# Reading a computed binder run against a Pop8-like target, one swap at a time

The target is the Ribonucleases P/MRP subunit Pop8-like domain-containing protein from the fungus Serendipita vermifera, possibly one domain of the full protein. The binder is an antibody Fv, written here as HC (the heavy variable domain) and LC (the light variable domain). Every structure and every binding effect below is computed; nothing has been measured.

Target sequence: MPRSKTKPAHRDSLTRLRLTVTPPSKDELLLRQTIQQALEQTFGLSRAFTYFDFVVNETDSDEIVIQVATLDASYFTAALAAFSGHNTFSVKEQVDFLPED

Starting design, both chains: VH: EVQLQESGPSLVKPSQTLSLTCSVTGDSVDSISWSWIRKFPGNKLEYMGYILYDGDTNYHPSLKSRISITRDTSKNQHYLQLSSVTTEDTATYYCANSSDHYWGEGTLVTVSA VL: DIVLTQSPATLSVTPGDSVSLSCRASQSIGSVLHWYQQKSHESPRLLIKYASERLSGIPSRFSGSGSGTDFTLSINSVETEDFGMYFCQQRQVLPLTFGGGTKLEIK

Modelled complex:
Amino acid sequence: MPRSKTKPAHRDSLTRLRLTVTPPSKDELLLRQTIQQALEQTFGLSRAFTYFDFVVNETDSDEIVIQVATLDASYFTAALAAFSGHNTFSVKEQVDFLPED
Amino acid sequence: EVQLQESGPSLVKPSQTLSLTCSVTGDSVDSISWSWIRKFPGNKLEYMGYILYDGDTNYHPSLKSRISITRDTSKNQHYLQLSSVTTEDTATYYCANSSDHYWGEGTLVTVSA
Amino acid sequence: DIVLTQSPATLSVTPGDSVSLSCRASQSIGSVLHWYQQKSHESPRLLIKYASERLSGIPSRFSGSGSGTDFTLSINSVETEDFGMYFCQQRQVLPLTFGGGTKLEIK
Repeated sequence: MPRSKTKPAHRDSLTRLRLTVTPPSKDELLLRQTIQQALEQTFGLSRAFTYFDFVVNETDSDEIVIQVATLDASYFTAALAAFSGHNTFSVKEQVDFLPED
Repeated sequence: EVQLQESGPSLVKPSQTLSLTCSVTGDSVDSISWSWIRKFPGNKLEYMGYILYDGDTNYHPSLKSRISITRDTSKNQHYLQLSSVTTEDTATYYCANSSDHYWGEGTLVTVSA
Repeated sequence: DIVLTQSPATLSVTPGDSVSLSCRASQSIGSVLHWYQQKSHESPRLLIKYASERLSGIPSRFSGSGSGTDFTLSINSVETEDFGMYFCQQRQVLPLTFGGGTKLEIK
């Protein structure tokens, strides 16, 4: 099933995924490229550039938070769980919500 | 806190290779990816490229035939080489961390005969 | 390459005025847009990441909004230290690109 490559429409629900990164990293270029590689490895090039944002995270240095369209969340969780590389990811928390306005 | 400092010659002749070093100090276990950005006269910024943890690089397509970004992780340094320079490469050159949150002070490089 | 068009090129204002700076992308970049301030003789300073996320230590008078192709940096009640250049940067599509900048200057 094709997924949106743009930010979700105003009424679409969003999902925040809190991820533990092992080994810890806050390197945004590396993490963005790694997440895109994970999507590509599991679902092919058409998924590699699926929209996501990094969200400001006030918690531990080994965690990052990404925000995705809820319809795409299962692609991210599956791709990150399957990914084998220098950094590995585990989902610590998943929260769905509707954006205000 | 992370500090970045560029070093290298401030004057380079046309057709030569511009070589700059970025020295990184401070306690930053979170980032080993670095980038080079330049600012032309007239305030135009260009993202030249970056080097990642595993040594993989990404370069601006217009520079791809002339640019090399390398690193020495044991020295906490990364390097820019730009070959076959012209006066159009005159700019202030910055290094920055992967999130572009920490920038070096910048070094003006003038390409002139 | 994604072109970011910033407007206006120059804003002349009096301290206390509120202003909006525009950045328009040539194609959708989601919300993956950053805003930088650069004062004379200084390196760029990251103000806003991901269109709306203000960095720690950035005054609350700065705010960002937008998604897709249209983005705005707002400064509510400009202070004298705010004068300088403002750049947007997109990080969604390689190569990473900057806008041409808006100069905020005293009237």

Numbering runs sequentially along each chain as shown, so it won't match the usual antibody schemes.

How does the starting design sit? The modelling doesn't settle on a placement it can trust, so there is no reliable list of contacts to begin from. Where that is still true, a swap can be ranked but not explained from its contacts. Each trial is compared with the template, meaning the best design so far.

## 1. HC Y50F

Residue 50 of HC sits in CDR-H2, and this swap takes the hydroxyl off its aromatic ring. Predicted affinity holds level, and the template stays as it is. Neither Y50 nor F50 has a dependable placement against the target, so the contacts can't say why. Chemically the swap is small: the ring stays and one polar group goes.

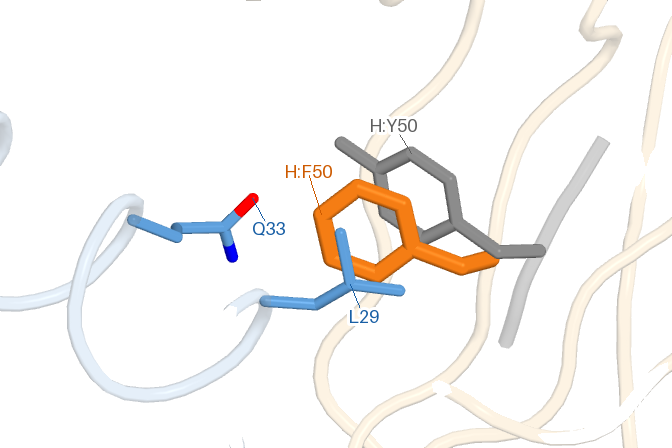
Close-up of HC Y50F, with the old side chain in gray, the new one in orange and target residues L29 and Q33 in blue. Dashes in these pictures mark polar contacts in a single prediction; the description keeps to bonds found in a majority of the models.

## 2. LC L96V

LC L96 is in CDR-L3, and valine is a shorter, still greasy replacement. The variant underperforms the template in silico, so L96 stays. Without a trustworthy pose before or after, no contact accounts for the drop. The loss of side-chain bulk is a possible reason, but only a guess at this stage.

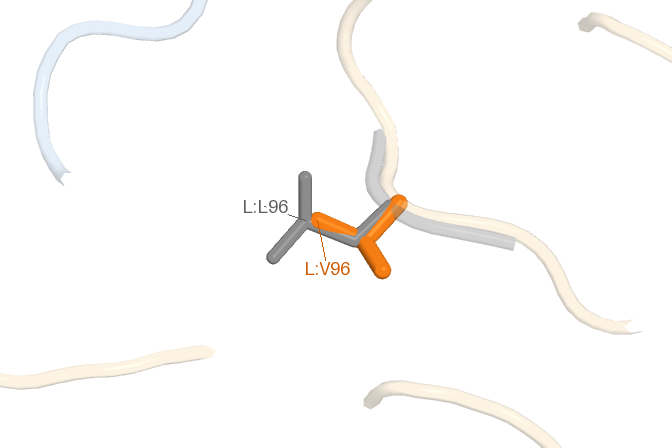
Close-up of LC L96V, with the old binder laid onto the new pose; no target residue is close enough to be drawn.

## 3. HC S98N with LC V93F

Two swaps arrive together here: S98N in CDR-H3 and V93F in CDR-L3. The pair outperforms the template in silico and becomes the new one.

It also brings a pose the modelling trusts. HC N98 hydrogen-bonds to target D27 and packs against it, while LC F93 packs on target F49, T50 and Y51. Both fit plain chemistry: a polar amide suits an acidic residue, and an aromatic ring suits a patch containing two other aromatics. This trial alone can't divide the credit.

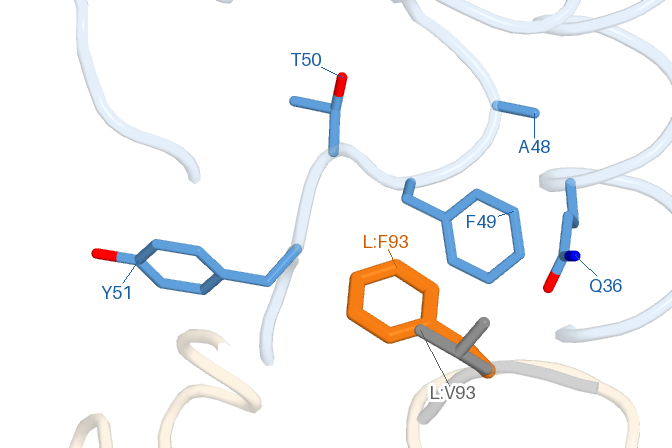
Close-up of LC V93F, with the old binder laid onto the new pose and target residues Q36, A48, F49, T50 and Y51 drawn.

## 4. LC F93V

This swap puts valine back at LC 93 while HC N98 stays. Predicted affinity falls a long way, and the template keeps F93. The ring's packing on target F49, T50 and Y51 disappears, along with any dependable placement of the binder. So N98 without F93 falls far short of the pair. The likely reason is that valine is too small to replace the aromatic surface.

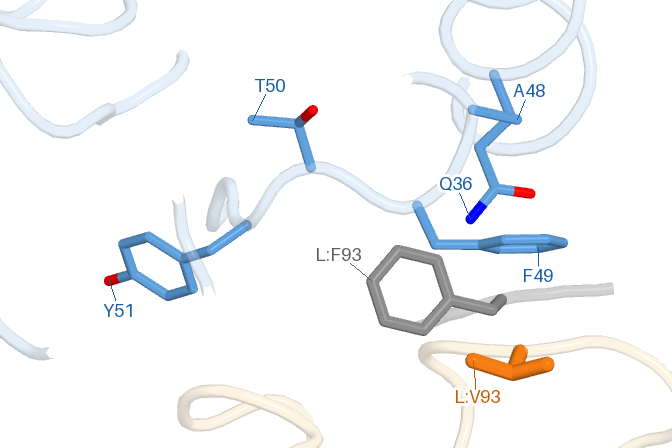
Close-up of LC F93V, with target residues Q36, A48, F49, T50 and Y51 drawn.

## 5. HC N58K

HC N58 lies in CDR-H2, and the swap gives it a long, positively charged side chain. The variant underperforms by a wide margin in silico, so N58 remains. Asparagine was only grazing target Q33, so there was little contact to lose, yet with K58 the trusted pose is gone. Lysine's length and charge are probably hard to accommodate here, since Q33 offers no opposite charge in return.

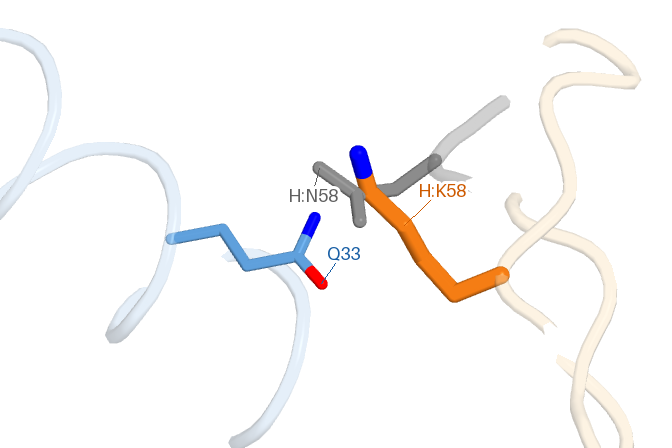
Close-up of HC N58K, with target residue Q33 drawn.

## 6. HC I32T

This one trades a greasy CDR-H1 side chain for a smaller, polar one. Predicted affinity rises, and T32 joins the template.

I32 had no lasting contact with the target, whereas T32 hydrogen-bonds to target D27. Elsewhere, HC N58 now packs on target Q33, and a hydrogen bond from the LC S31 backbone to target D53 is lost. The simplest inference is that a hydroxyl suits the neighborhood of an acidic residue better than a hydrocarbon does.

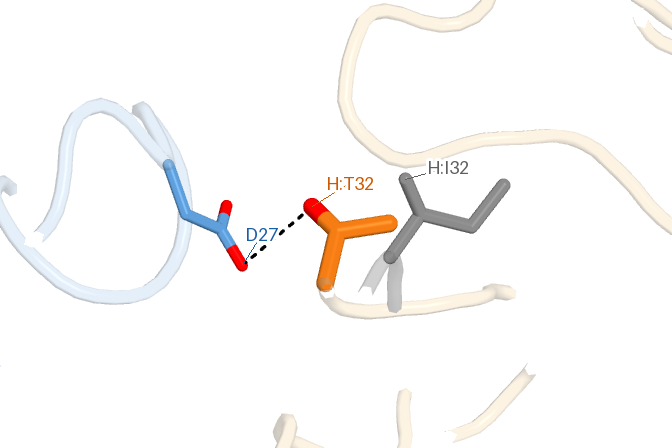
Close-up of HC I32T, with target residue D27 drawn.

## 7. HC Y50S with LC F93Y

Here Y50S shrinks a CDR-H2 side chain while F93Y adds a hydroxyl to the CDR-L3 ring. Together they send predicted affinity down sharply, and neither is kept.

HC Y50 had packed on target L29 and Q33 and hydrogen-bonded to Q33; S50 only brushes L29. LC Y93 gains a hydrogen bond to the backbone of target F49 but no longer packs on T50 or Y51. The HC T32 and N98 contacts with target D27 also go, although HC L52 and LC L96 now pack on L29 and the HC Y53 backbone hydrogen-bonds to D27. One new hydrogen bond apparently doesn't repay the lost contacts, but the blame can't be split between the swaps.

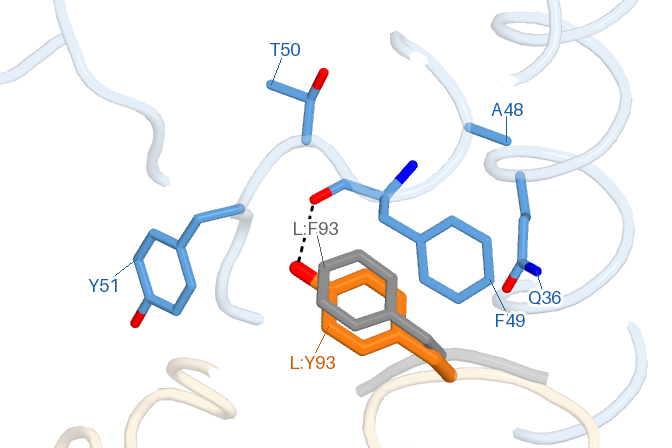
Close-up of LC F93Y, with target residues Q36, A48, F49, T50 and Y51 drawn.

## 8. HC Y50G

Glycine removes the HC Y50 side chain altogether. Even so, the variant ranks about even with the template in silico, and Y50 stays.

The packing on target L29 and Q33 goes, as does the hydrogen bond to Q33. Hydrogen bonds to target D27 from HC T32, N98 and the S33 backbone are lost too. In exchange, HC L52 packs on L29, and HC Y53 packs on D27 and hydrogen-bonds to target S25. These gains may offset the losses. The result also hints that the tyrosine contributes less, on balance, than its contacts suggest.

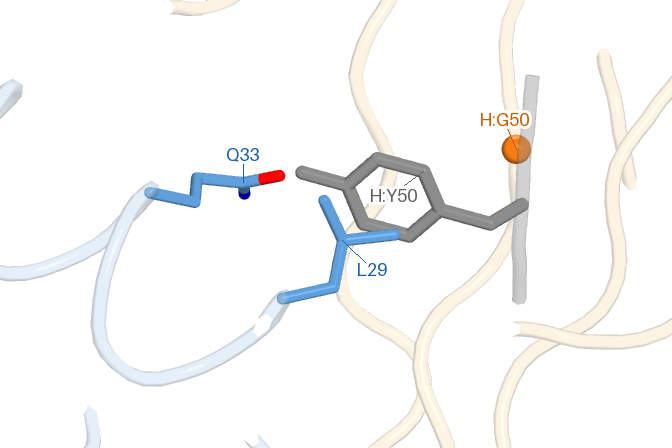
Close-up of HC Y50G, with target residues L29 and Q33 drawn.

## 9. HC Y50F

The swap from the first trial returns, now on a template with a defined pose. This time it outperforms in silico, and F50 is carried forward. The ring still packs on target L29 and Q33, the hydrogen bond to Q33 is gone, and HC S33 now packs on L29 as well. A plausible reading is that a fully nonpolar ring suits the space beside leucine, and that the hydroxyl's bond to Q33 was worth little overall.

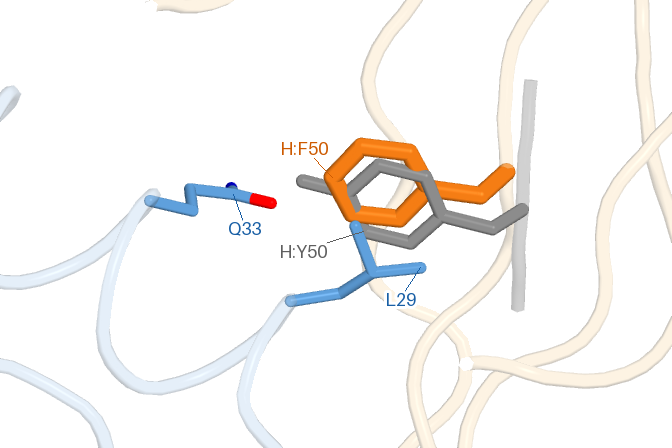
Close-up of HC Y50F, with target residues L29 and Q33 drawn.

## 10. HC S33Y

HC S33 is a small CDR-H1 residue, and tyrosine is far larger. Predicted affinity drops steeply, so serine stays. In the template, S33 hydrogen-bonds to target D27 through both its backbone and its side chain, and it packs on target L29. With Y33 there is no longer a pose to trust. Tyrosine also carries a hydroxyl, so lost polarity is an unlikely cause; crowding by the extra bulk is the better guess.

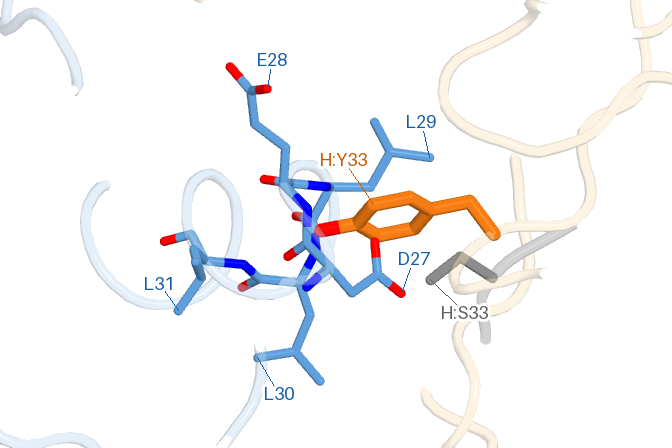
Close-up of HC S33Y, with the variant laid onto the earlier design's pose and target residues D27, E28, L29, L30 and L31 drawn.

## 11. HC N58V

Position 58 of HC comes up again, this time with a compact, nonpolar side chain. The variant outperforms in silico, and V58 enters the template.

N58 had slipped back to a glancing touch on target Q33, while V58 packs on it. Around it, HC Y53 gains a hydrogen bond to the backbone of target H86, LC L94 packs on target R32 and LC L96 packs on target L29; HC S33 loses its packing on L29. Set beside the lysine result, this suggests the spot prefers a short, uncharged side chain that can lie against Q33.

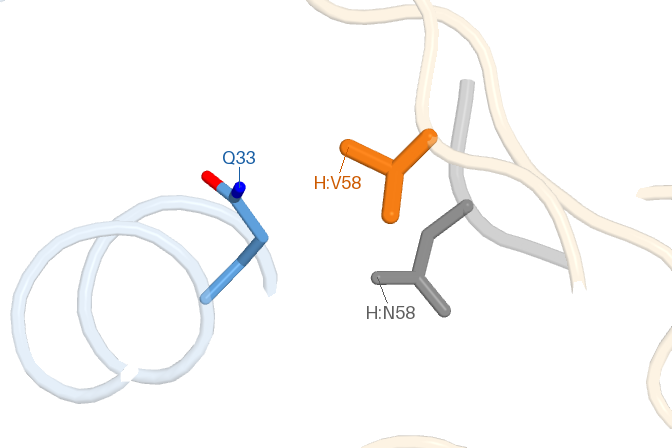
Close-up of HC N58V, with target residue Q33 drawn.

## 12. LC F93V

Valine is tried once more at LC 93, on the improved template. It underperforms heavily in silico again, and F93 stays.

This time the pose survives, which makes the comparison more informative. V93 still packs on target F49 but no longer on T50 or Y51, and LC L94 loses its packing on target R32. HC D54 and D56 pick up hydrogen bonds to target H86, and HC S33 packs on L29 again, yet the ranking stays low. The aromatic ring's broader contact seems hard to replace from elsewhere.

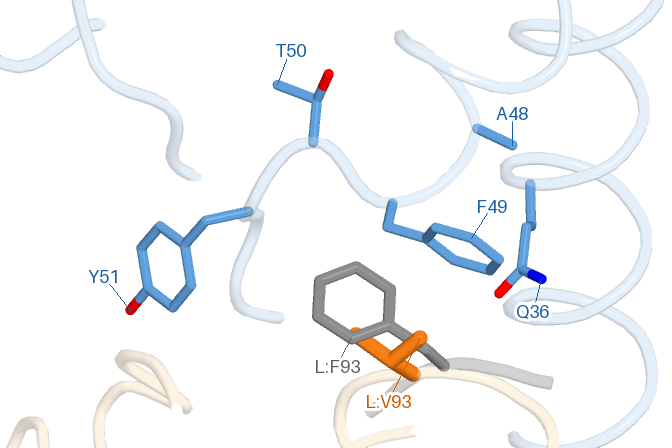
Close-up of LC F93V, with target residues Q36, A48, F49, T50 and Y51 drawn.

## 13. LC S28F with LC L94I

S28F puts an aromatic ring in CDR-L1, and L94I makes a subtle change of shape in CDR-L3. The pair raises predicted affinity, and both swaps are carried forward.

S28 had no lasting contact. F28 packs on target T6, K7, P8 and Y51, and its backbone pairs with the backbone of T6. I94 keeps what L94 had: packing on target R32 and Q33, and a backbone hydrogen bond to Q36. LC Y50 also now packs on target E28. Most of the visible change is at F28, where a large ring plausibly covers more of the target, but no variant separates the two swaps.

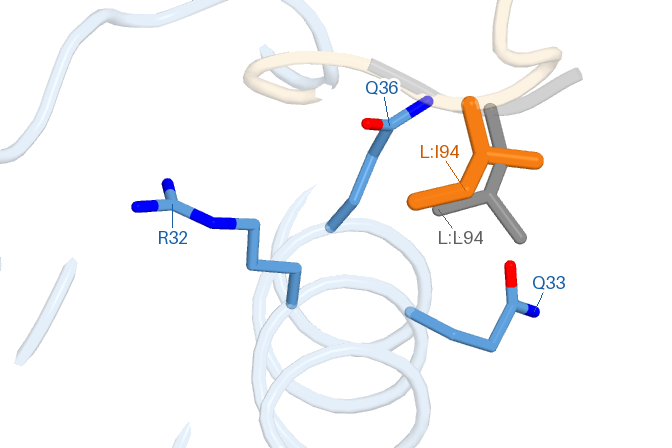
Close-up of LC L94I, with target residues R32, Q33 and Q36 drawn.

## 14. LC Q27E with LC V32Q

Both swaps fall in CDR-L1: Q27E adds a negative charge, and V32Q turns a greasy side chain polar. Predicted affinity barely moves, so the template is unchanged.

Q27's hydrogen bond to the backbone of target K5 gives way to packing of E27 on K5. Q32 packs on target R32, just as V32 did. The LC Q92 backbone gains a hydrogen bond to R32, while LC I2, Y50 and I94 lose their packing on target F49, E28 and R32 respectively. Placing an acid near a lysine looks sensible, but any benefit may be cancelled by those losses.

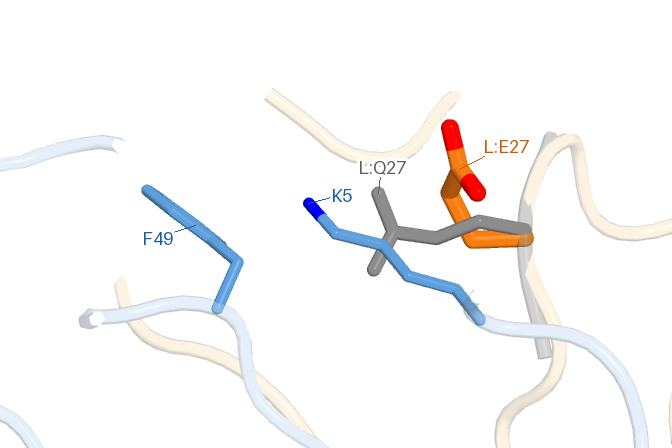
Close-up of LC Q27E, with target residues K5 and F49 drawn.

## 15. HC L52R

HC L52 sits in CDR-H2, and arginine makes it longer and charged. In silico the variant is on a par with the template, which keeps L52. L52 packs on target L30 and H86. R52 still packs on L30 and gains a hydrogen bond to target N87, but loses H86. HC Y53's hydrogen bond to the H86 backbone and LC I94's packing on R32 go too. New polar contact and lost packing appear to balance.

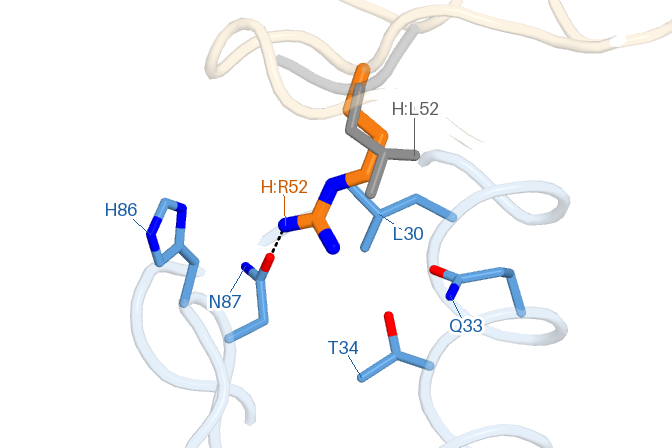
Close-up of HC L52R, with target residues L30, Q33, T34, H86 and N87 drawn.

## The best design overall

The best design is the template set by the LC S28F and L94I pair. It ranks far above the starting design in silico, and its modelled interface is confident.

Final design, both chains: VH: EVQLQESGPSLVKPSQTLSLTCSVTGDSVDSTSWSWIRKFPGNKLEYMGFILYDGDTVYHPSLKSRISITRDTSKNQHYLQLSSVTTEDTATYYCANNSDHYWGEGTLVTVSA VL: DIVLTQSPATLSVTPGDSVSLSCRASQFIGSVLHWYQQKSHESPRLLIKYASERLSGIPSRFSGSGSGTDFTLSINSVETEDFGMYFCQQRQFIPLTFGGGTKLEIK

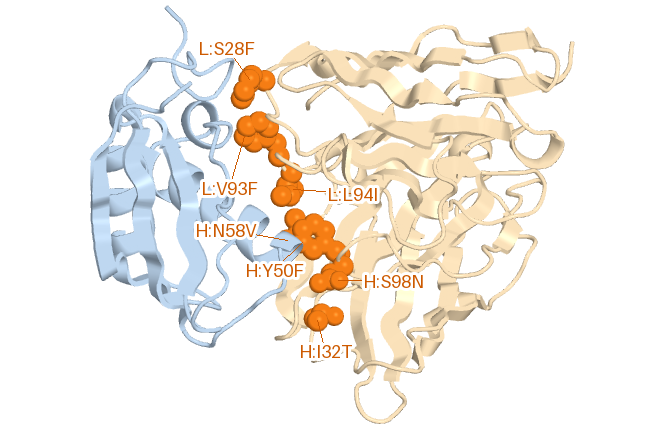
The whole final complex, with the target in pale blue, the binder in pale orange and the side chains that differ from the start as orange spheres.

## What this target wants from a binder

The predictions favor a binder that spans the target's D27–Q36 stretch and the F49–F52 loop, with further contacts near K5–P8 and H86–N87.

LC 93 has the clearest preference: phenylalanine, to cover target F49, T50 and Y51. Valine ranks far lower twice. Tyrosine was tried only alongside HC Y50S, so its own effect is unknown.

Around target D27, small polar HC residues are favored. S33 should stay small, N98 is promising though never tested alone, and T32 helps in its trial. In the final pose T32 no longer holds D27, so part of its benefit may be indirect.

Beside target L29 and Q33, HC 50 favors phenylalanine over tyrosine once the pose is defined, though glycine matching tyrosine warns against overrating that contact. HC 58 favors compact valine over asparagine, and lysine is one to avoid.

LC 96 is better left as leucine than cut to valine; its final packing on target L29 fits that. An aromatic at LC 28 looks useful against T6–P8 and Y51, with credit still shared with I94. LC 27 and 32 and HC 52 tolerate the polar or charged swaps tried, without predicted gain.

The broad lesson is to fill the greasy and aromatic patches, keep small polar groups at D27, and distrust a new hydrogen bond that costs packing elsewhere.